Designing a minibinder for a Xylariales MYND-type protein

The surface this binder covers is a patch of loops and strands, where aromatic and aliphatic side chains mingle with arginines and acidic residues. It belongs to a MYND-type domain-containing protein from Xylariales, and the binder is a 66-residue minibinder with two helices. All structures and changes in binding described here are computed, not measured.

Target: MALEAKPQSFQDREFFPSFRDCPHERLWDDRYFVDTDDTSATNRKHWCLLGEIIEANTIVRPRIVAKDFRGDQFVIAFYPDDPNDMPRLLKNFKIGNTITIFYALIHPFLDGTIGVRVEDSDEVLIIPLKLNDVVEMNKEVIKYIPGGNAQRKCHGCDIDKEDLNKCGGCTLFHYCNKDCQTKAWNEKDHKKFCKVLKEKSVRDMHFLNYETYECSITFT

Starting binder: MKLEKFIKKIFKRIGNDFIELIDQIEYVKKNGDGKNSKKKIKKIVERFIEQVEEDIEMLKKFLKKE

Predicted complex (target, then binder):
């Protein structure tokens, strides 16, 4: 039986930096990149910038103002290689939703603002939750989804058991019975989180091995 | 990084610098007040020139190593 991967904390600042701590587009950054003798450079690890969308418009091009966990605001503008990727990028393009930007680099825009210029649309996901709710969802996943051989924990009553029923929606949380499922639904926000965790991309963010870069994460 | 991959990446960045220039000028025209628009466009073009110079320097360093 394969060991279950341990979910990543979205509050680990090594992998989820604030905007200001993201690497700068034009400066080398040993935290996130491997230096090579030639012109080759590759990522050392995965990282992701989380921001809550506070302004969204499409006057010239889709453009977001987002706020990170520190309250720092930054601009995000989208420059995808394939304009047909825009409908997926713009899914959930609403104030109050959380944008996730893998491999974010600080970009000095020509108008003097600083932000992120998104060129790889496959590395961005917009989650239909406030940033605080994304963090709370992540905390629930970490609390109830242990890595390795650990027994599963009932989301309703917190008892560790081997014989629990898997949620048919999100496939992550488990329950003793329907009463426990109802309890988690009503008291632990499972209703809200289940809807979001049904998306494979959202689950993939939790179980990616952030420490080891083999290839970029992609959201299709 | 192979030669073709690096060149493609740098030209992609340069291309997006040009697209950003056009977007920013258009945005200022749509939201500007006339007088400040000309001053803002000048600054945008000056920053664009700086970015292109940096991109060209990156290409020069690459060609020296290759």
């Amino acid at each position: 039986m394969a060991l279950e991967a341990k979910p990543q904390s979205f509050q680990d600042r090594e992998f989820f930096p604030s905007f200001r701590d993201c690497p700068h587009e034009r400066l080398w950054d040993d935290r996130y990149f491997v230096d090579t003798d030639d012109t080759s450079a590759t990522n050392r690890k995965h990282w992701c910038l989380l921001g809550e969308i506070i302004e969204a418009n499409t006057i010239v091009r889709p453009r977001i103002v987002a706020k990170d966990f520190r309250g720092d605001q930054f601009v995000i503008a989208f420059y995808p290689d394939d304009p047909n990727d825009m409908p997926r990028l713009l899914k959930n393009f609403k104030i109050g939703n959380t944008i996730t930007i893998f491999y974010a680099l600080i970009h000095p825009f020509l108008d003097g603002t600083i932000g992120v210029r998104v060129e790889d649309s496959d590395e961005v996901l917009i989650i239909p939750l406030k940033l605080n709710d994304v963090v709370e969802m992540n905390k629930e996943v970490i609390k109830y989804i242990p890595g390795g051989n650990a027994q599963r924990k009932c989301h309703g009553c917190d008892i560790d058991k081997e014989d629990l029923n898997k949620c048919g929606g999100c496939t992550l949380f488990h329950y003793c019975n329907k009463d426990c499922q109802t309890k988690a639904w009503n008291e632990k926000d499972h209703k809200k989180f289940c809807k979001v965790l049904k998306e494979k991309s959202v689950r993939d963010m939790h179980f990616l091995n952030y420490e080891t870069y083999e290839c970029s994460i992609t959201f299709t | 990084m192979k030669l073709e991959k690096f060149i493609k990446k740098i030209f992609k960045r340069i291309g997006n610098d040009f697209i950003e220039l056009i977007d920013q000028i258009e945005y200022v025209k749509k939201n500007g007040d006339g007088k400040n628009s000309k001053k803002k466009i000048k600054k945008i073009v000056e920053r664009f020139i700086e970015q292109v110079e940096e991109d060209i320097e990156m290409l020069k360093k690459f060609l020296k190593k290759e």

Each variant is compared with the template, the best design so far. Mutations are always in the binder.

Say we introduce K12→R + I19→L + Q51→A. K12 pairs with target D81 and D120, I19 rests against target Y79, and Q51 meets target P108 and L110. Gain, loss, or no real change? A predicted gain, and this becomes the template. R12 adds a salt bridge to target E119, L19 stays against Y79, and A51 gives up the glutamine's contacts. Arginine's broad charged tip may suit this acidic cluster, though no mutation is tested alone.

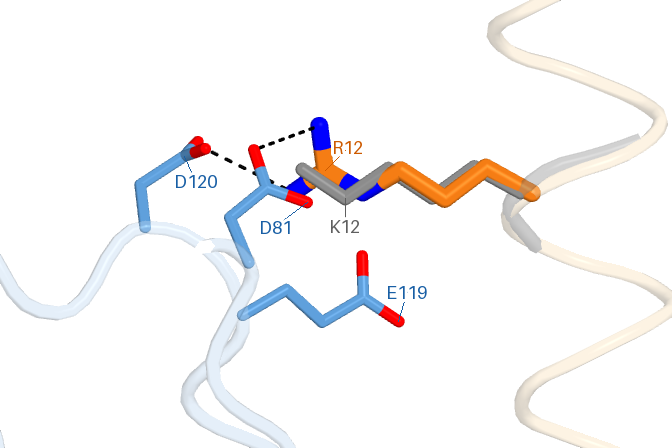
K12→R near target D81, E119 and D120, with the old side chain gray, the new one orange and target residues blue. Throughout, dashed lines are the polar contacts of just the one model drawn; the text counts only contacts that most of the models share.

What does D17→T do to affinity, given that D17, on the first helix, forms a salt bridge with target R117? Predicted affinity increases, and the mutation is carried forward. T17 hydrogen-bonds to R117 and also touches target L110. Threonine probably fits because it offers a hydroxyl to one neighbor and a methyl to the other.

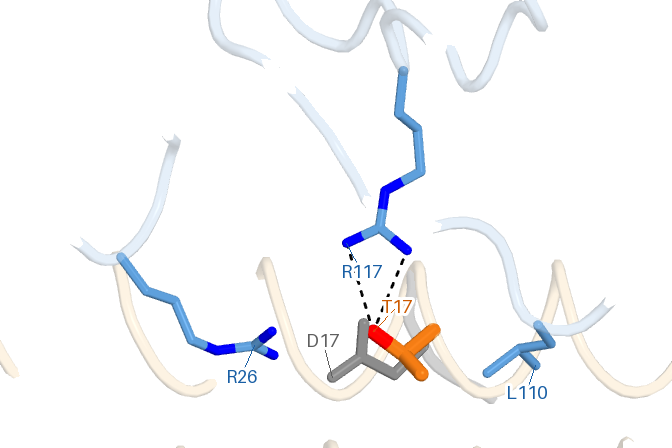
D17→T with target R26, L110 and R117.

How should R12→N + D23→F rank, when R12 pairs with target D81 and D120, and D23 contacts target V60, R61 and Y79? Level with the template in predicted binding, so the template stays. N12 has no steady partner and F23 only grazes Y79. The contacts don't explain why losing these salt bridges costs so little.

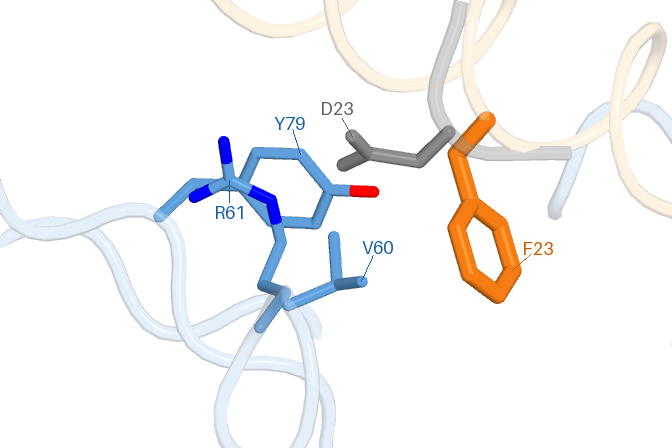
D23→F with target V60, R61 and Y79.

Which way would E26→T + E54→L move binding? Binder E26 lies against target V60, while E54, on the second helix, pairs with target R26. Upward, by prediction, giving a new template. T26 only brushes V60, L54 lies against R26, and binder L19 now reaches target R61. Leucine may suit the arginine's hydrocarbon stem, but either mutation could be responsible.

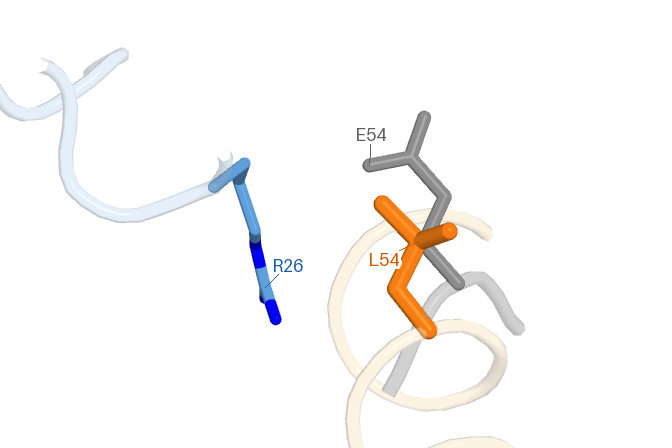
E54→L beside target R26.

Is binding lower or higher after K42→I + R47→N? K42 has no steady partner, while R47 touches target L110 and G112 and hydrogen-bonds to the L110 backbone. Neither, in the model, and the template stands. I42 stays clear of the target, and N47 loses G112 but keeps both L110 contacts, which may be the ones that matter.

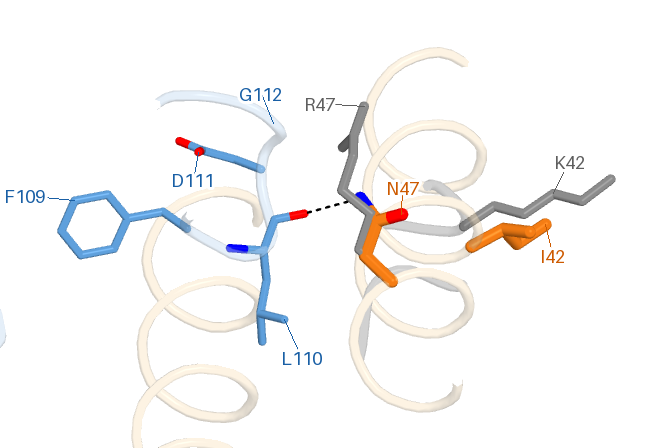
R47→N and K42→I, with target F109 through G112.

True or false: F11→A + G15→R + K42→I, at three positions without steady target contacts, would cost some binding. False; predicted binding is retained, and the template is unchanged. R15 pairs with target D81 and binder R12 with target E119, while binder T17 and L21 slip off target L110. Gains and losses may cancel.

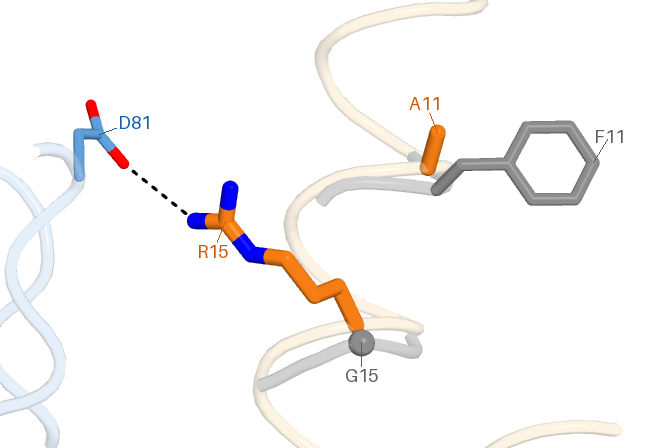
G15→R and F11→A, with target D81.

Suppose we make D23→M + K43→P + D55→E. D23 contacts target V60, R61 and Y79, K43 grazes target L110, and D55 pairs with target R26. Gain, loss, or neither? A predicted loss. M23 keeps only V60, and P43 and E55 have no steady partners. Since an earlier variant tolerated losing D23, suspicion falls more on the broken R26 salt bridge or on proline disturbing the second helix.

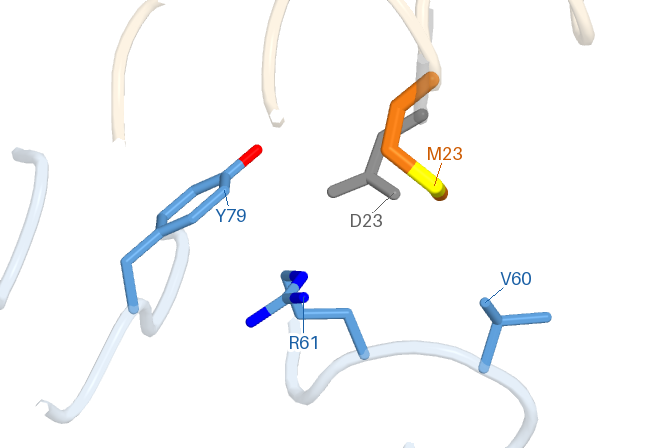
D23→M with target V60, R61 and Y79.

What is the effect of E20→D + F48→H on affinity? E20 touches target Y79 and F109, pairs with R117, and hydrogen-bonds to H107 and the L110 backbone; binder F48 leans on that same leucine. Predicted affinity falls sharply, and the model cannot place the binder reliably. Aspartate may be too short for glutamate's network, and histidine may be too polar a cover for L110.

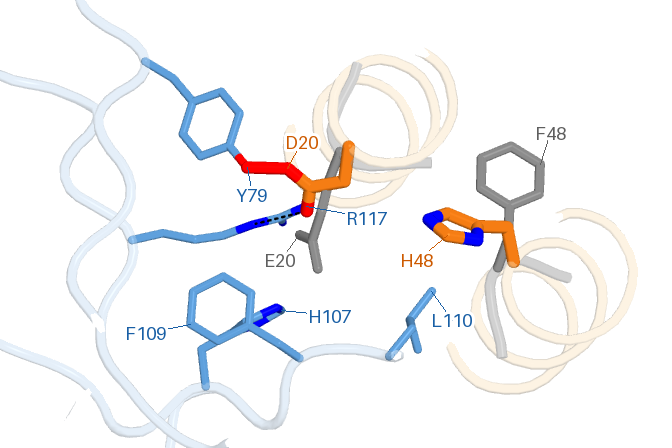
E20→D and F48→H, with target Y79, H107, F109, L110 and R117.

Where should G15→R rank by itself, replacing a first-helix glycine with no steady target contact? Level with the template, as computed, and it is not kept. R15 again pairs with target D81, while binder R12 shifts toward target E119. The two arginines may simply be sharing one acidic patch.

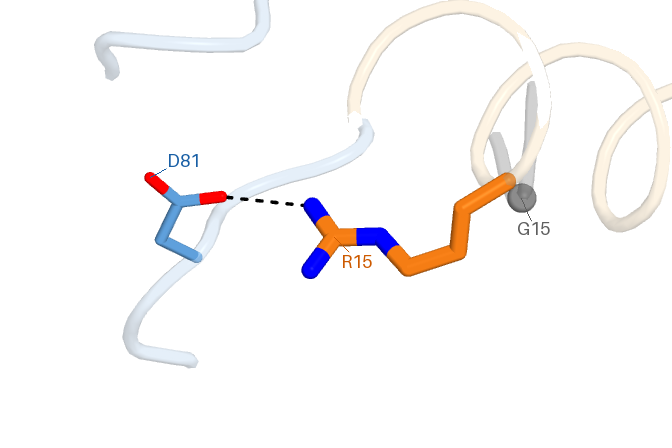
G15→R beside target D81.

In what direction, if any, would R13→S + L19→I move binding? R13 sits near the like charge of target R26 and bonds through its backbone to target R117; L19 touches target R61 and Y79. Downward, the model predicts. S13 keeps the backbone bond, but I19 and binder D23 both lose their close fit against R61. Leucine's shape may be preferable, though L19 also leaves R61 in neutral variants, so the contacts give no firm explanation.

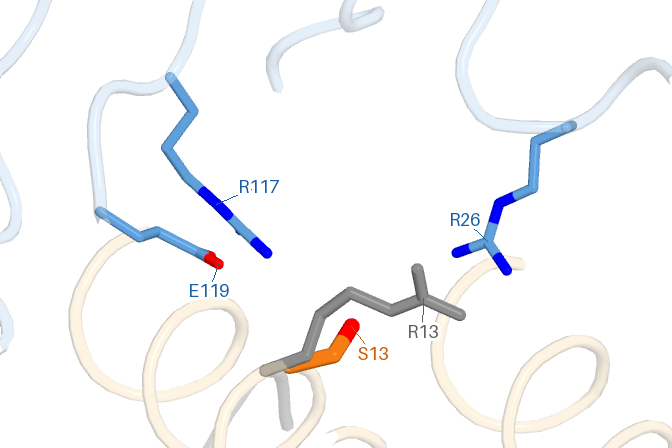
R13→S with target R26, R117 and E119.

Does binding end up lower or higher with R12→Q + R47→D, where R12 pairs with target D81 and R47 meets target L110 and G112? It is predicted to be lower. Q12 only skims D81, and D47 touches L110 without the backbone hydrogen bond. Asparagine was tolerated at each position in other variants, so the likelier cause is that lost bond, or a negative charge near target D111.

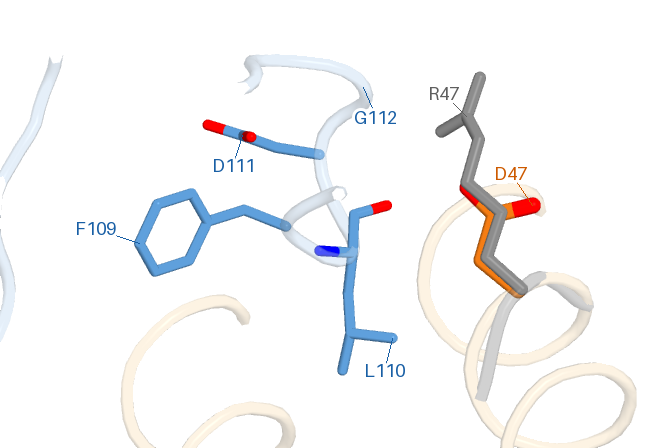
R47→D with target F109 through G112.

True or false: R47→N alone, replacing the arginine that meets target L110 and G112, would weaken binding. False; the computed binding holds, and the template keeps R47. N47 preserves both L110 contacts, suggesting that this position can do without a positive charge if it still donates a hydrogen bond.

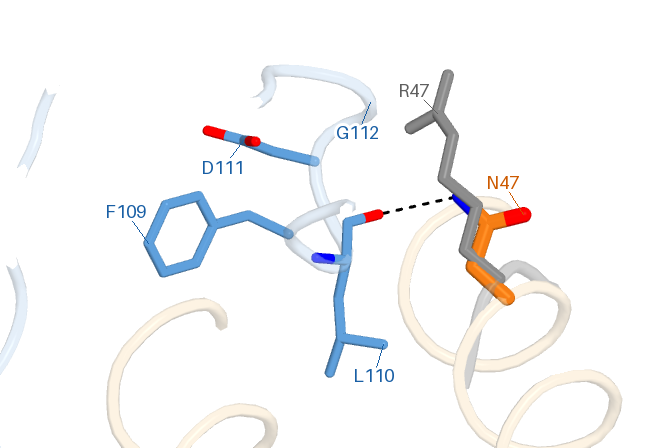
R47→N alone, with target F109 through G112.

Say we build in M1→G + Y27→E + R47→N. M1 touches target S40, Y27 has no steady partner in this template, and R47 meets target L110 and G112. Gain, loss, or no real change? No real change is predicted, so nothing carries forward. G1 and E27 make no lasting contacts, and N47 again holds L110. The S40 contact looks dispensable.

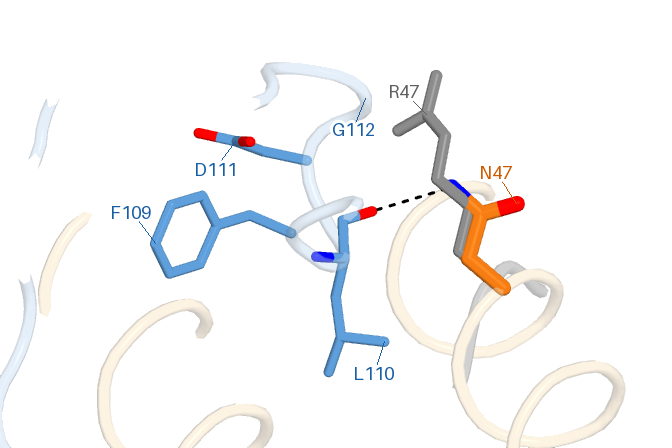
R47→N in this variant, with target F109 through G112.

How would F6→L + N16→D + E20→S affect affinity? F6 has no steady partner, N16 touches target Y79 and hydrogen-bonds to target E119, and E20 holds its network around target H107, L110 and R117. Predicted affinity drops steeply, with no trustworthy placement of the binder. Serine is probably too short for that network, and D16 would set a negative charge against E119.

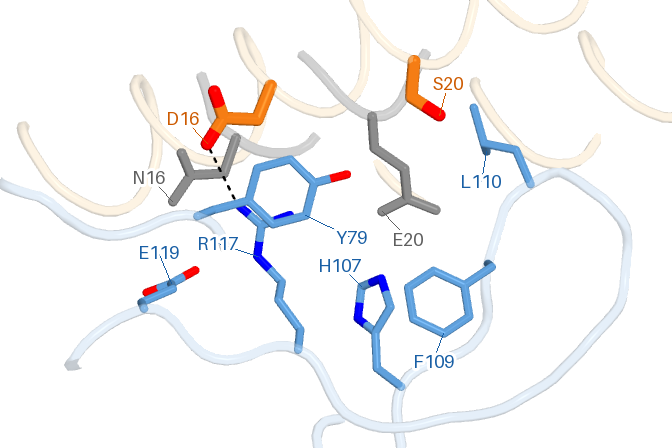
E20→S and N16→D, with target Y79, H107, L110, R117 and E119.

How does K30→H + I44→V rank, given that K30 touches target I59 and I44 touches target L110? The prediction puts it level with the template, which stays. H30 lets go of I59, and V44 still reaches L110, although binder L21 no longer does. A slightly smaller hydrophobic residue seems sufficient at position 44.

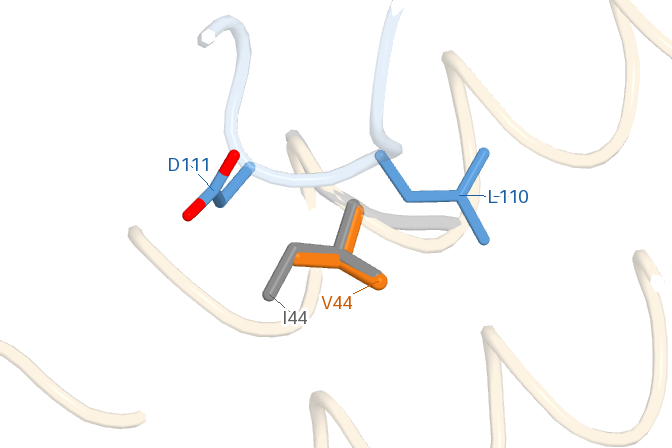
I44→V with target L110 and D111.

Would I7→V, at a first-helix position with no steady target contact, move binding either way? Predicted binding stays put, as does the template. V7 is also away from the target, and the helices presumably tolerate one less carbon.

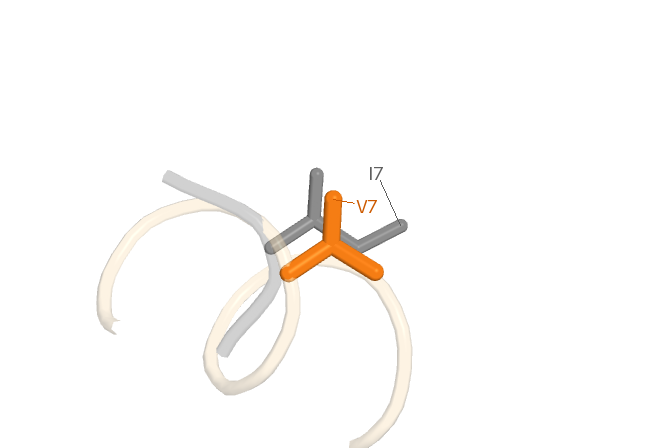
I7→V, with no target residue close enough to draw.

Is binding higher or lower after M1→G + Q24→S + V28→T? M1 touches target S40, Q24 lies against target D111, and V28 has no steady partner. It is computed to be essentially the same, and the template remains. G1 and T28 make no steady contacts, and S24 just brushes target L110 and D111. Glutamine's contact there apparently adds little.

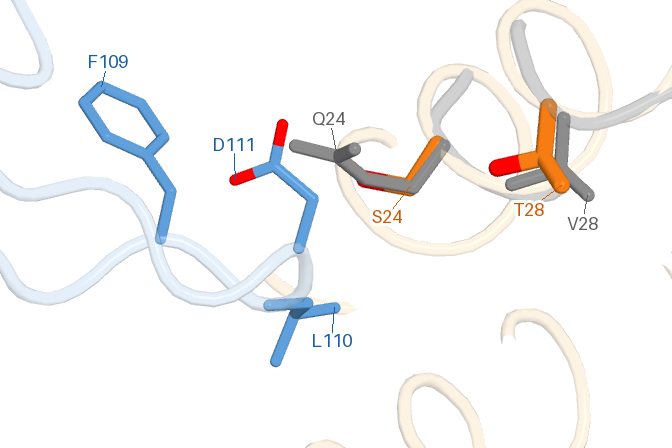
Q24→S and V28→T, with target F109, L110 and D111.

True or false: R13→P + L21→R + Q24→R would cost binding. R13 bonds through its backbone to target R117, L21 touches target L110, and Q24 meets target D111. True; the predicted loss is large, and no convincing bound arrangement emerges. Proline may distort the first helix, and two bulky charged side chains may crowd the L110 region, but their effects cannot be separated.

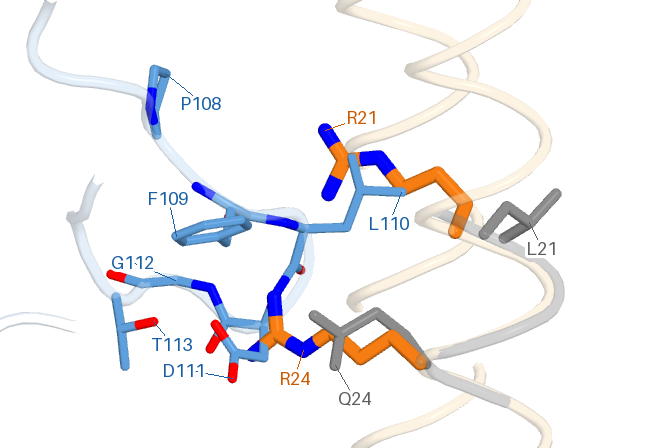
Q24→R and L21→R laid onto the template's pose, with target P108 through T113.

The best design overall carries K12→R + D17→T + I19→L + E26→T + Q51→A + E54→L. It is predicted to bind far better than the start, with a confidently modelled interface.

Final binder: MKLEKFIKKIFRRIGNTFLELIDQITYVKKNGDGKNSKKKIKKIVERFIEAVELDIEMLKKFLKKE

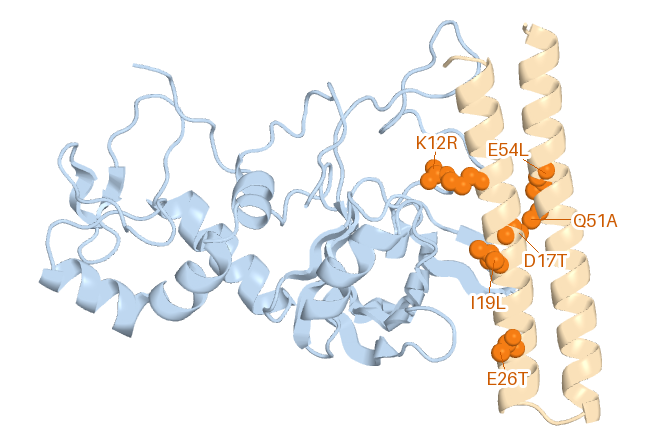
The final complex, with the target pale blue, the binder pale orange and side chains that differ from the start as orange spheres.

What does this target want? The predictions favor glutamate at binder position 20, reaching target H107, R117 and the L110 backbone. Both variants that shorten it fare very poorly, though each carries other mutations. Around target L110, they favor threonine at 17, the only gain isolated to one mutation, hydrophobic side chains at 21, 44 and 48, and a hydrogen-bond donor at 47.

Alongside that center, the best design places binder N16 and L19 against target Y79, R12 by target D81, and L54 and D55 against target R26, although the evidence for each comes from combined mutations. Positions 1, 7, 15, 27, 30 and 42 look forgiving. The predictions argue against prolines within the helices, new acidic residues at 16 or 47, and charged or more polar replacements for the hydrophobic side chains covering target L110.